Student: The target is small ribosomal subunit protein bS6 from Chloroflexota.

Target sequence: MRKYELVFIARPDLEENALGEVIQKVSNWITENNGNIEKIDQWGKRKLAYPIRKQTEGHYVLMNLALPPAFVPELERNLRYLEQVMRFLITQQ

Starting minibinder: GFSREELVEIGKNAVKAAIKAYNAGEDEDEAREATIAAIYLIIYYKRGIEGPPPKENARIALRFFKKRLKKEDTPEIRKFIKALEKILKQ

This is the structural model for those sequences.
């Protein structure tokens, strides 16, 4: 187990319920693969300095995670294919 | 100067430092805003977006990381500061 931070930027057109479903889906990937979620912070919808996928805003979400390092590549692949997530970054503490 | 690939890695290390400050409650609002600004710069370099990187994101990040250097002086933070200063001098 190592500690990671995930920040992802979700599409701005997601309503609160839809964003919650995205967060729950990411959370399920983590808990189903021997991970633990230590904290979830929604940083809110933010203006972007330049458009991402023609969007001028995005929902920023921080997740503090404890994961087996071997799962991180799989988490990255899953995030890459999740259409509601425009960008993400994972860092290790 | 740094290559685009190097800027991505430098930026990732800078984000790690900002999130560490955020989670510790140290300059929390500023750390959050610097993290957001630095992530956008990483995306800018990683995607190969043409044109100059966004100066306002660079200013936000630079303000935080110069202050942060007084509490946590690392080669990674110093490298990111150099990259940000170069952006602002264009």
């Amino acid at each position: 187990m190592r500690k990671y931070e995930l920040v992802f930027i979700a599409r701005p057109d997601l309503e609160e319920n839809a964003l919650g479903e995205v967060i729950q889906k990411v959370s399920n990937w983590i808990t189903e693969n021997n991970g633990n979620i230590e904290k979830i912070d929604q940083w809110g919808k933010r203006k972007l300095a330049y458009p991402i996928r023609k969007q001028t805003e995005g929902h920023y979400v921080l997740m503090n995670l404890a994961l087996p390092p071997a799962f991180v590549p799989e988490l990255e692949r899953n995030l890459r294919y999740l259409e509601q997530v425009m960008r993400f970054l994972i860092t290790q503490q | 100067g740094f290559s685009r690939e190097e800027l991505v890695e430098i930026g990732k290390n800078a984000v790690k430092a900002a999130i560490k400050a955020y989670n510790a409650g140290e300059d929390e609002d500023e750390a959050r805003e610097a993290t957001i600004a630095a992530i956008y710069l990483i995306i800018y370099y990683k995607r190969g977006i043409e044109g100059p990187p966004p100066k306002e994101n660079a200013r936000i990040a630079l303000r935080f990381f110069k202050k942060r250097l007084k509490k946590e002086d690392t080669p990674e933070i110093r490298k990111f500061i150099k990259a940000l200063e170069k952006i602002l001098k264009q």

Tutor: The structures and binding effects here are all model predictions, so experiments might show something different.

Student: Judge the binder's R47E variant: does binding to the target drop?

Tutor: No, it is predicted to climb. R47, on the binder's second helix, puts a positive charge near the target's R87. Glutamate forms a salt bridge there instead, so the gain probably comes from turning repulsion into attraction. R47E is carried forward.

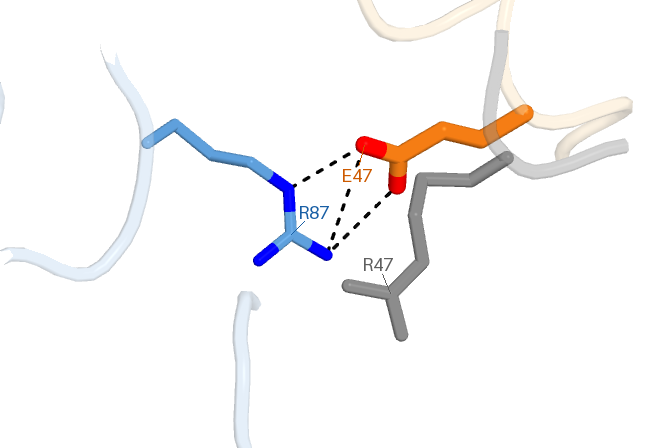
R47E beside target R87, with the old side chain gray, the new one orange and the target's residues blue. Only one of the repeated predictions is pictured each time, with dashes for its possible hydrogen bonds; the text follows the consensus of the predictions, so the two can differ.

Student: What is the expected affinity change when I39F is added?

Tutor: An increase. On helix 2, I39 rests against the target's V7. Phenylalanine keeps that contact and reaches target I9, Y60, R87, F88 and L89, while binder Y40 shifts toward target Y50. The larger ring seems to fill space over the target's strands that isoleucine leaves empty. The best design so far is now R47E+I39F.

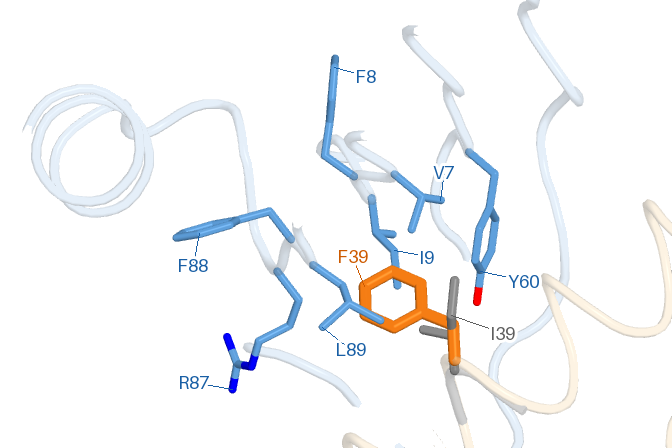
I39F among target V7, I9, Y60, R87, F88 and L89.

Student: Describe the predicted binding consequence of K16L.

Tutor: Decline. K16, on helix 1, hydrogen-bonds to the backbone of target Q92. Leucine lies against target T91, Q92 and Q93, but its side chain cannot make that bond, and the packing apparently does not compensate. K16 stays.

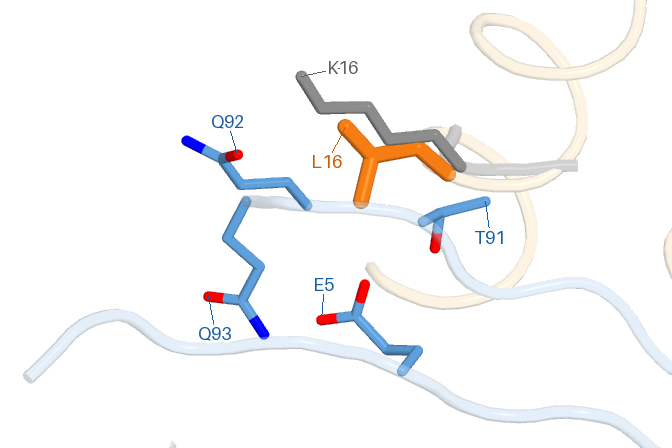
K16L near target T91, Q92 and Q93.

Student: Consider I43Q. Does it raise, lower or preserve binding?

Tutor: It lowers predicted binding. I43, on helix 2, touches the target's I52 and R87, whereas glutamine keeps only R87. Binder Y40 also changes its hydrogen bonds, and binder F39 loses target V7. A polar amide may fit this spot less well than a compact hydrocarbon, so I43 is retained.

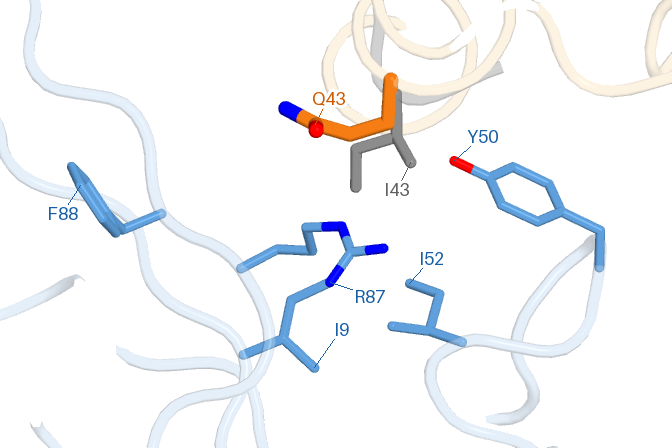
I43Q with target Y50, I52 and R87.

Student: Judge the P54I candidate: does binding drop?

Tutor: Yes, it is predicted to drop. Either residue in this binder loop sits against target A49 and Y50, but with isoleucine, binder Y40 rearranges its hydrogen bonds and binder I43 leaves target I52. Proline's rigid backbone may help hold the region in place, and it stays.

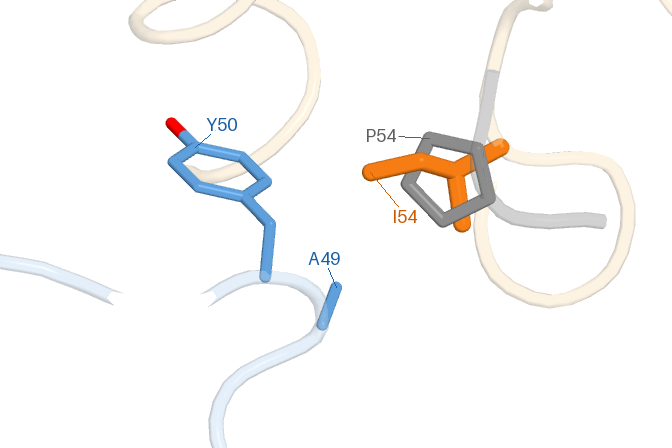
P54I beside target A49 and Y50.

Student: What is the expected affinity change for N23Y?

Tutor: A large decrease. N23, on helix 1, hydrogen-bonds to target N64. Tyrosine trades that for a bond to target D41 and contact with target K39, L62 and N64. Touching more of the target does not help, perhaps because the ring is too bulky or the original bond matters more. N23 is kept.

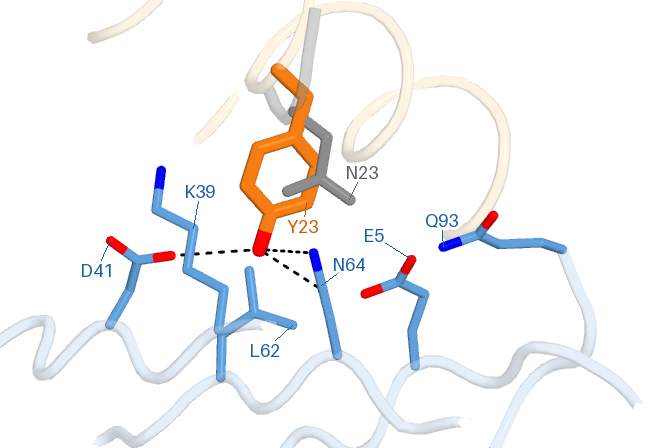
N23Y among target K39, D41, L62 and N64.

Student: What is the predicted binding consequence of I36F+P54L?

Tutor: Decline, and a steep one. On helix 2, F36 meets target W43, R46 and Y60, just as isoleucine does. In the binder loop, L54 only grazes target A49 and gives up proline's contact with target Y50. That loss may contribute, but this candidate cannot separate the substitutions. Neither is kept.

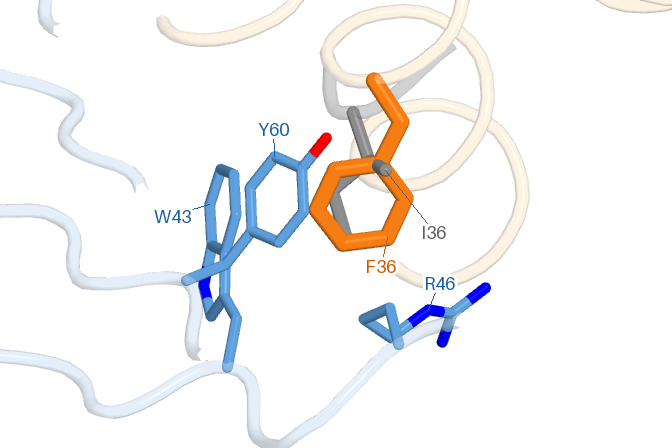
I36F with target W43, R46 and Y60.

Student: Consider Y22H+I36V. Does it raise, lower or preserve binding?

Tutor: It lowers modelled binding. Y22, on helix 1, hydrogen-bonds to target D41 and W43 and lies against both, as well as target L62. Histidine retains only the W43 packing. Binder V36 keeps isoleucine's partners, so the lost tyrosine contacts are the more visible explanation, though the smaller valine could also cost something. The pair is set aside.

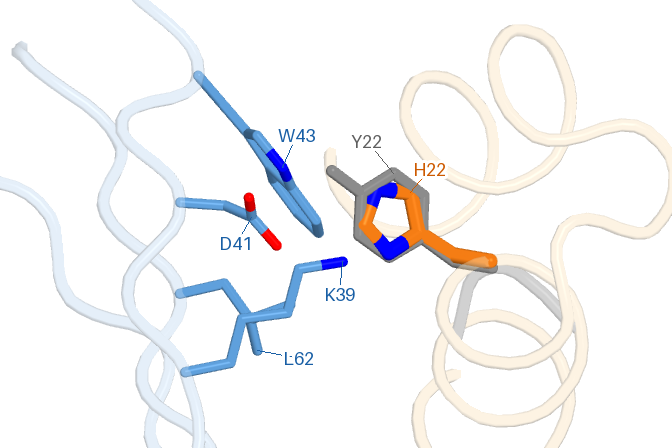
Y22H near target D41, W43 and L62.

Student: Judge the I43F variant: does binding drop?

Tutor: Yes, computed binding drops. Like glutamine, phenylalanine keeps target R87 but loses target I52, and binder Y40 no longer bonds to the backbone of target Y50. Since polar and aromatic replacements both fall short, isoleucine's size and shape probably matter, beyond its being hydrophobic. It remains.

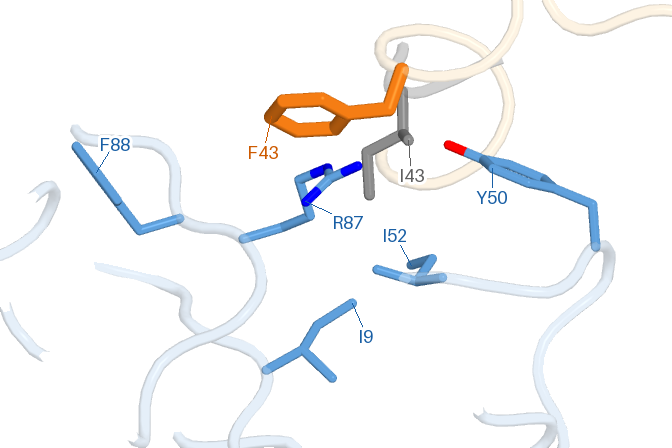
I43F with target Y50, I52 and R87.

Student: What affinity change is expected for F39Y?

Tutor: A decrease. Tyrosine adds hydrogen bonds to the backbone of target F88 and L89, but loses contact with target Y60 and R87. Burying a hydroxyl means stripping away its water, and the new bonds may not repay both that cost and the lost packing. F39 stays.

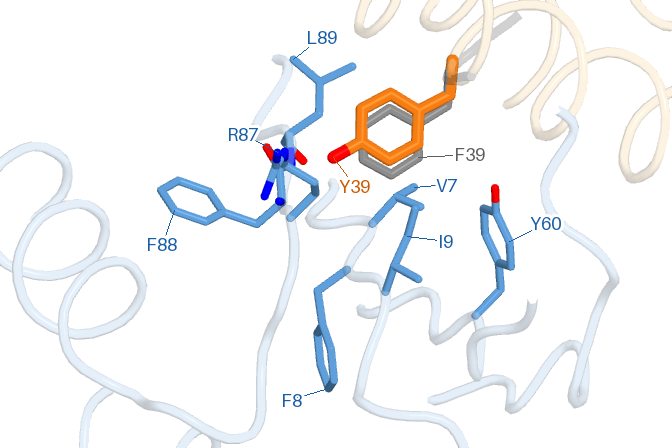
F39Y among target V7, I9, Y60, R87, F88 and L89.

Student: Give the predicted binding consequence of N23L.

Tutor: Decline. Leucine cannot hydrogen-bond to target N64, and only brushes it and target E5, K39, L62 and Q93. Leucine and tyrosine both remove the same bond and both fare worse, which suggests that the small polar asparagine suits this position. It is retained.

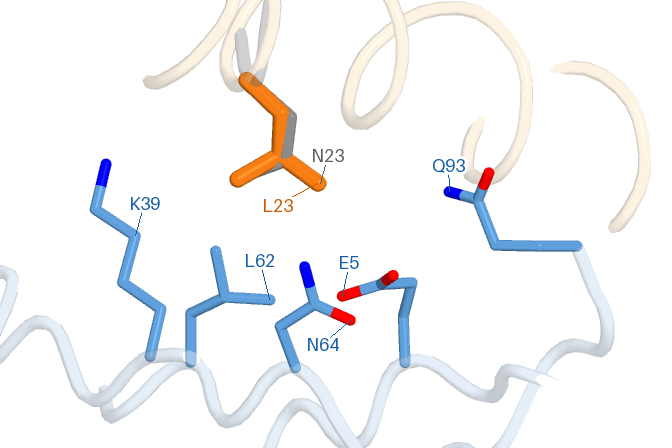
N23L near target E5, K39, L62, N64 and Q93.

Student: Consider Y22M+R32V. Is binding raised, lowered or preserved?

Tutor: Sharply lowered, in the prediction. M22 on helix 1 and V32 on helix 2 both still touch target W43, but tyrosine's hydrogen bonds are gone, along with its packing against target D41 and L62. Binder Y40 also loses its hold on target Y50. Removing binder Y22 is again a plausible cause, though R32V may share the blame. Neither is carried forward.

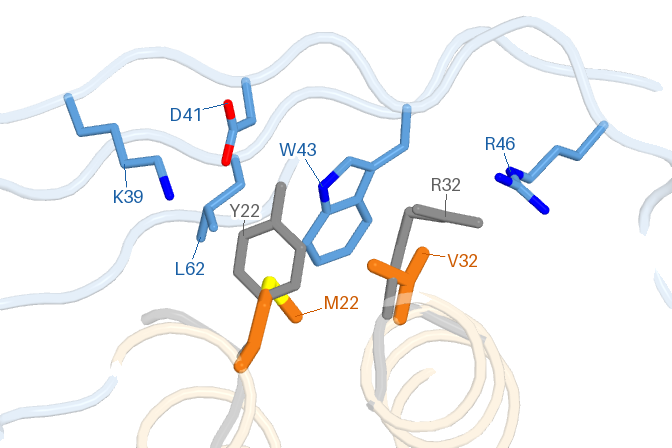
Y22M+R32V with target D41, W43, R46 and L62.

Student: Judge the N57V candidate: does binding drop?

Tutor: No, it is predicted to hold about steady. Either side chain on helix 3 only skims target A49, so there seems little to gain or lose. Binder F39 slips away from target Y60 without evident cost. The best design so far keeps N57.

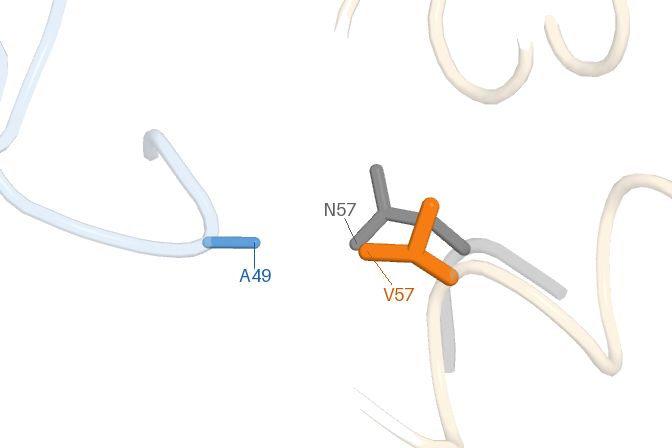
N57V beside target A49.

Student: What is the expected affinity change for I36F alone?

Tutor: A decrease. Here the ring touches target R46 and Y60 but loses target W43. That contact survives in I36F+P54L, so a poorer fit of the bulky ring is a safer inference than any single lost contact. The pair's steeper fall suggests that P54L adds harm of its own. I36 stays.

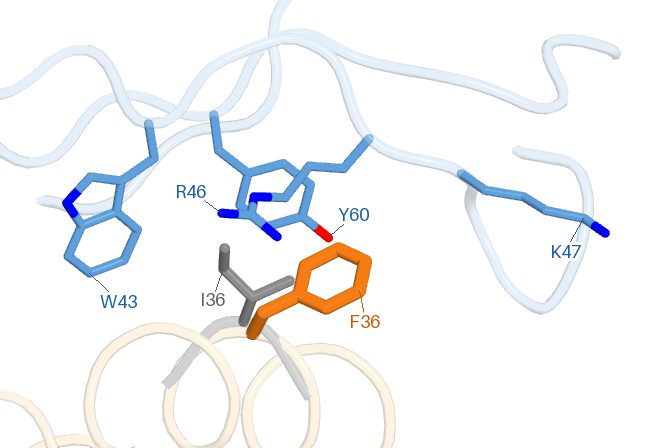
I36F near target W43, R46, K47 and Y60.

Student: Describe the predicted binding consequence of Y40Q+I42Y.

Tutor: Improvement. Both positions are on helix 2. Y40 lies along the target loop at L48, A49, Y50 and I52, bonding to the backbone of Y50. Q40 still packs against target L48 and Y50, hydrogen-bonds to target Y60 and the A49 backbone, and bonds through its own backbone to target Y50.

Meanwhile, binder Y42 settles onto target L89, which isoleucine hardly reaches, and binder K12 and K16 gain contact with target T91. The polar network, the added packing or both could explain the gain. Both substitutions join the best design so far.

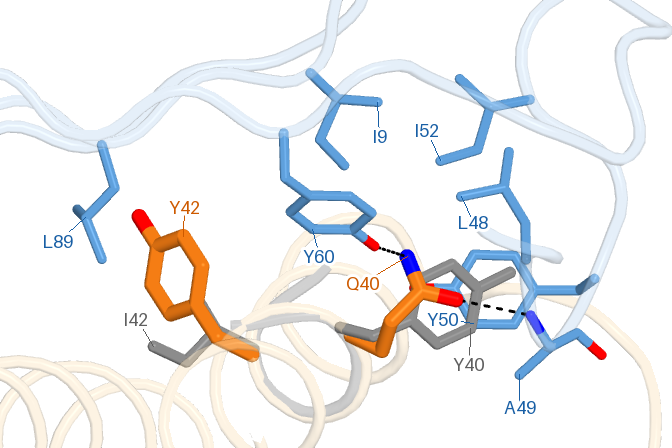
Y40Q+I42Y among target L48, A49, Y50, I52, Y60 and L89.

Student: Consider I49V. Does it raise, lower or preserve binding?

Tutor: It roughly preserves predicted binding. This binder loop residue leans on target Y50 as either isoleucine or valine, so the extra methyl group appears dispensable. With no clear gain, I49 stays.

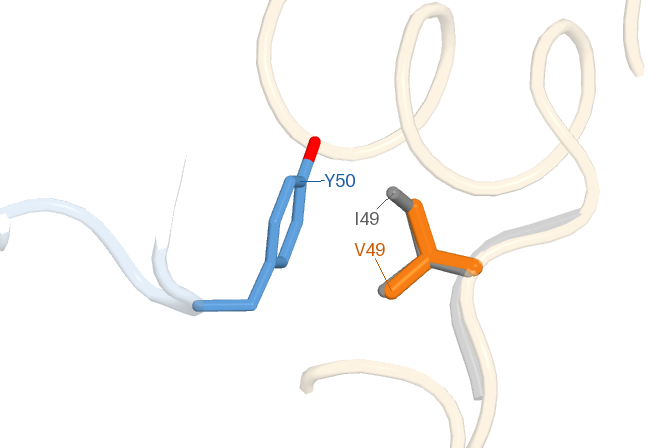
I49V beside target Y50.

Student: Judge the K86E variant: does binding drop?

Tutor: No, modelled binding holds about steady. On helix 4, neither residue makes lasting contact with the target, which probably explains why even a charge reversal matters so little. It is not adopted.

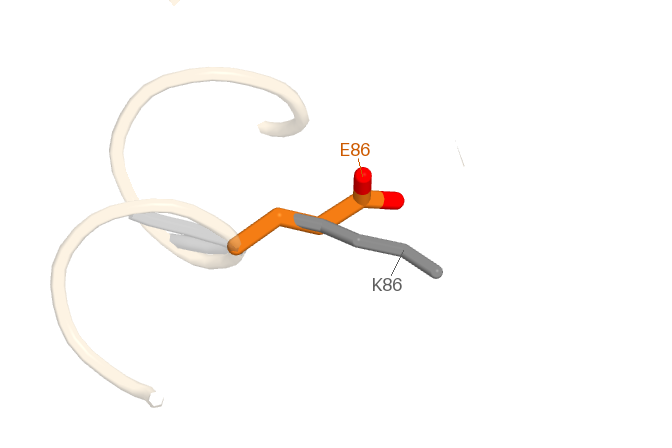
K86E, with no target residue close enough to be drawn.

Student: What is the expected affinity change for R32M?

Tutor: None to speak of. Methionine keeps arginine's packing against target W43 and removes a positive charge near target R46. The contacts do not explain why that relief brings no gain, although, unlike R47E, it creates no salt bridge. The tolerance here also hints that Y22M drives the fall of Y22M+R32V, but valine may behave differently from methionine. R32 stays.

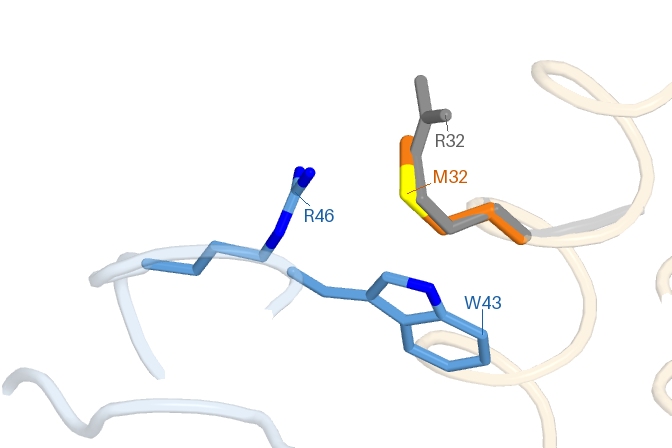
R32M with target W43 and R46.

Student: Which candidate is best overall?

Tutor: The one carrying I39F+Y40Q+I42Y+R47E. It is predicted to bind far better than the starting design, with a confidently modelled interface.

Its sequence: GFSREELVEIGKNAVKAAIKAYNAGEDEDEAREATIAAFQLYIYYKEGIEGPPPKENARIALRFFKKRLKKEDTPEIRKFIKALEKILKQ

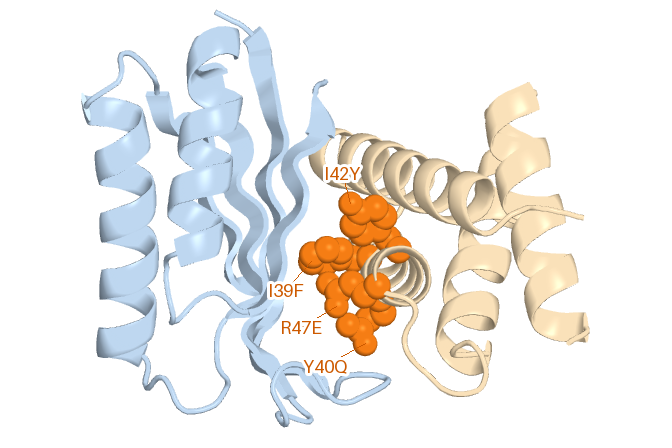
The whole final complex, with the target pale blue, the binder pale orange and the side chains of I39F+Y40Q+I42Y+R47E as orange spheres.

Student: What does this target want from a binder?

Tutor: On binder helix 2, the predictions favor phenylalanine at 39, spread across the target's strands, and an acidic residue at 47, facing target R87. They favor glutamine at 40, bonding to the target's loop and Y60, together with tyrosine at 42 on target L89, though these are supported only as a pair. Isoleucine suits binder positions 36 and 43.

On helix 1, they favor keeping the hydrogen bonds from binder K16 to the target's Q92 backbone, from binder Y22 to target D41 and W43, and from binder N23 to target N64. In the binder loop, proline is preferred at 54, against target A49 and Y50.

They argue against trading those bonds for hydrophobic bulk, placing phenylalanine at binder position 36 or 43, adding a polar group at 39 or 43, or replacing the proline. The substitutions tried at binder positions 32, 49, 57 and 86 make little predicted difference.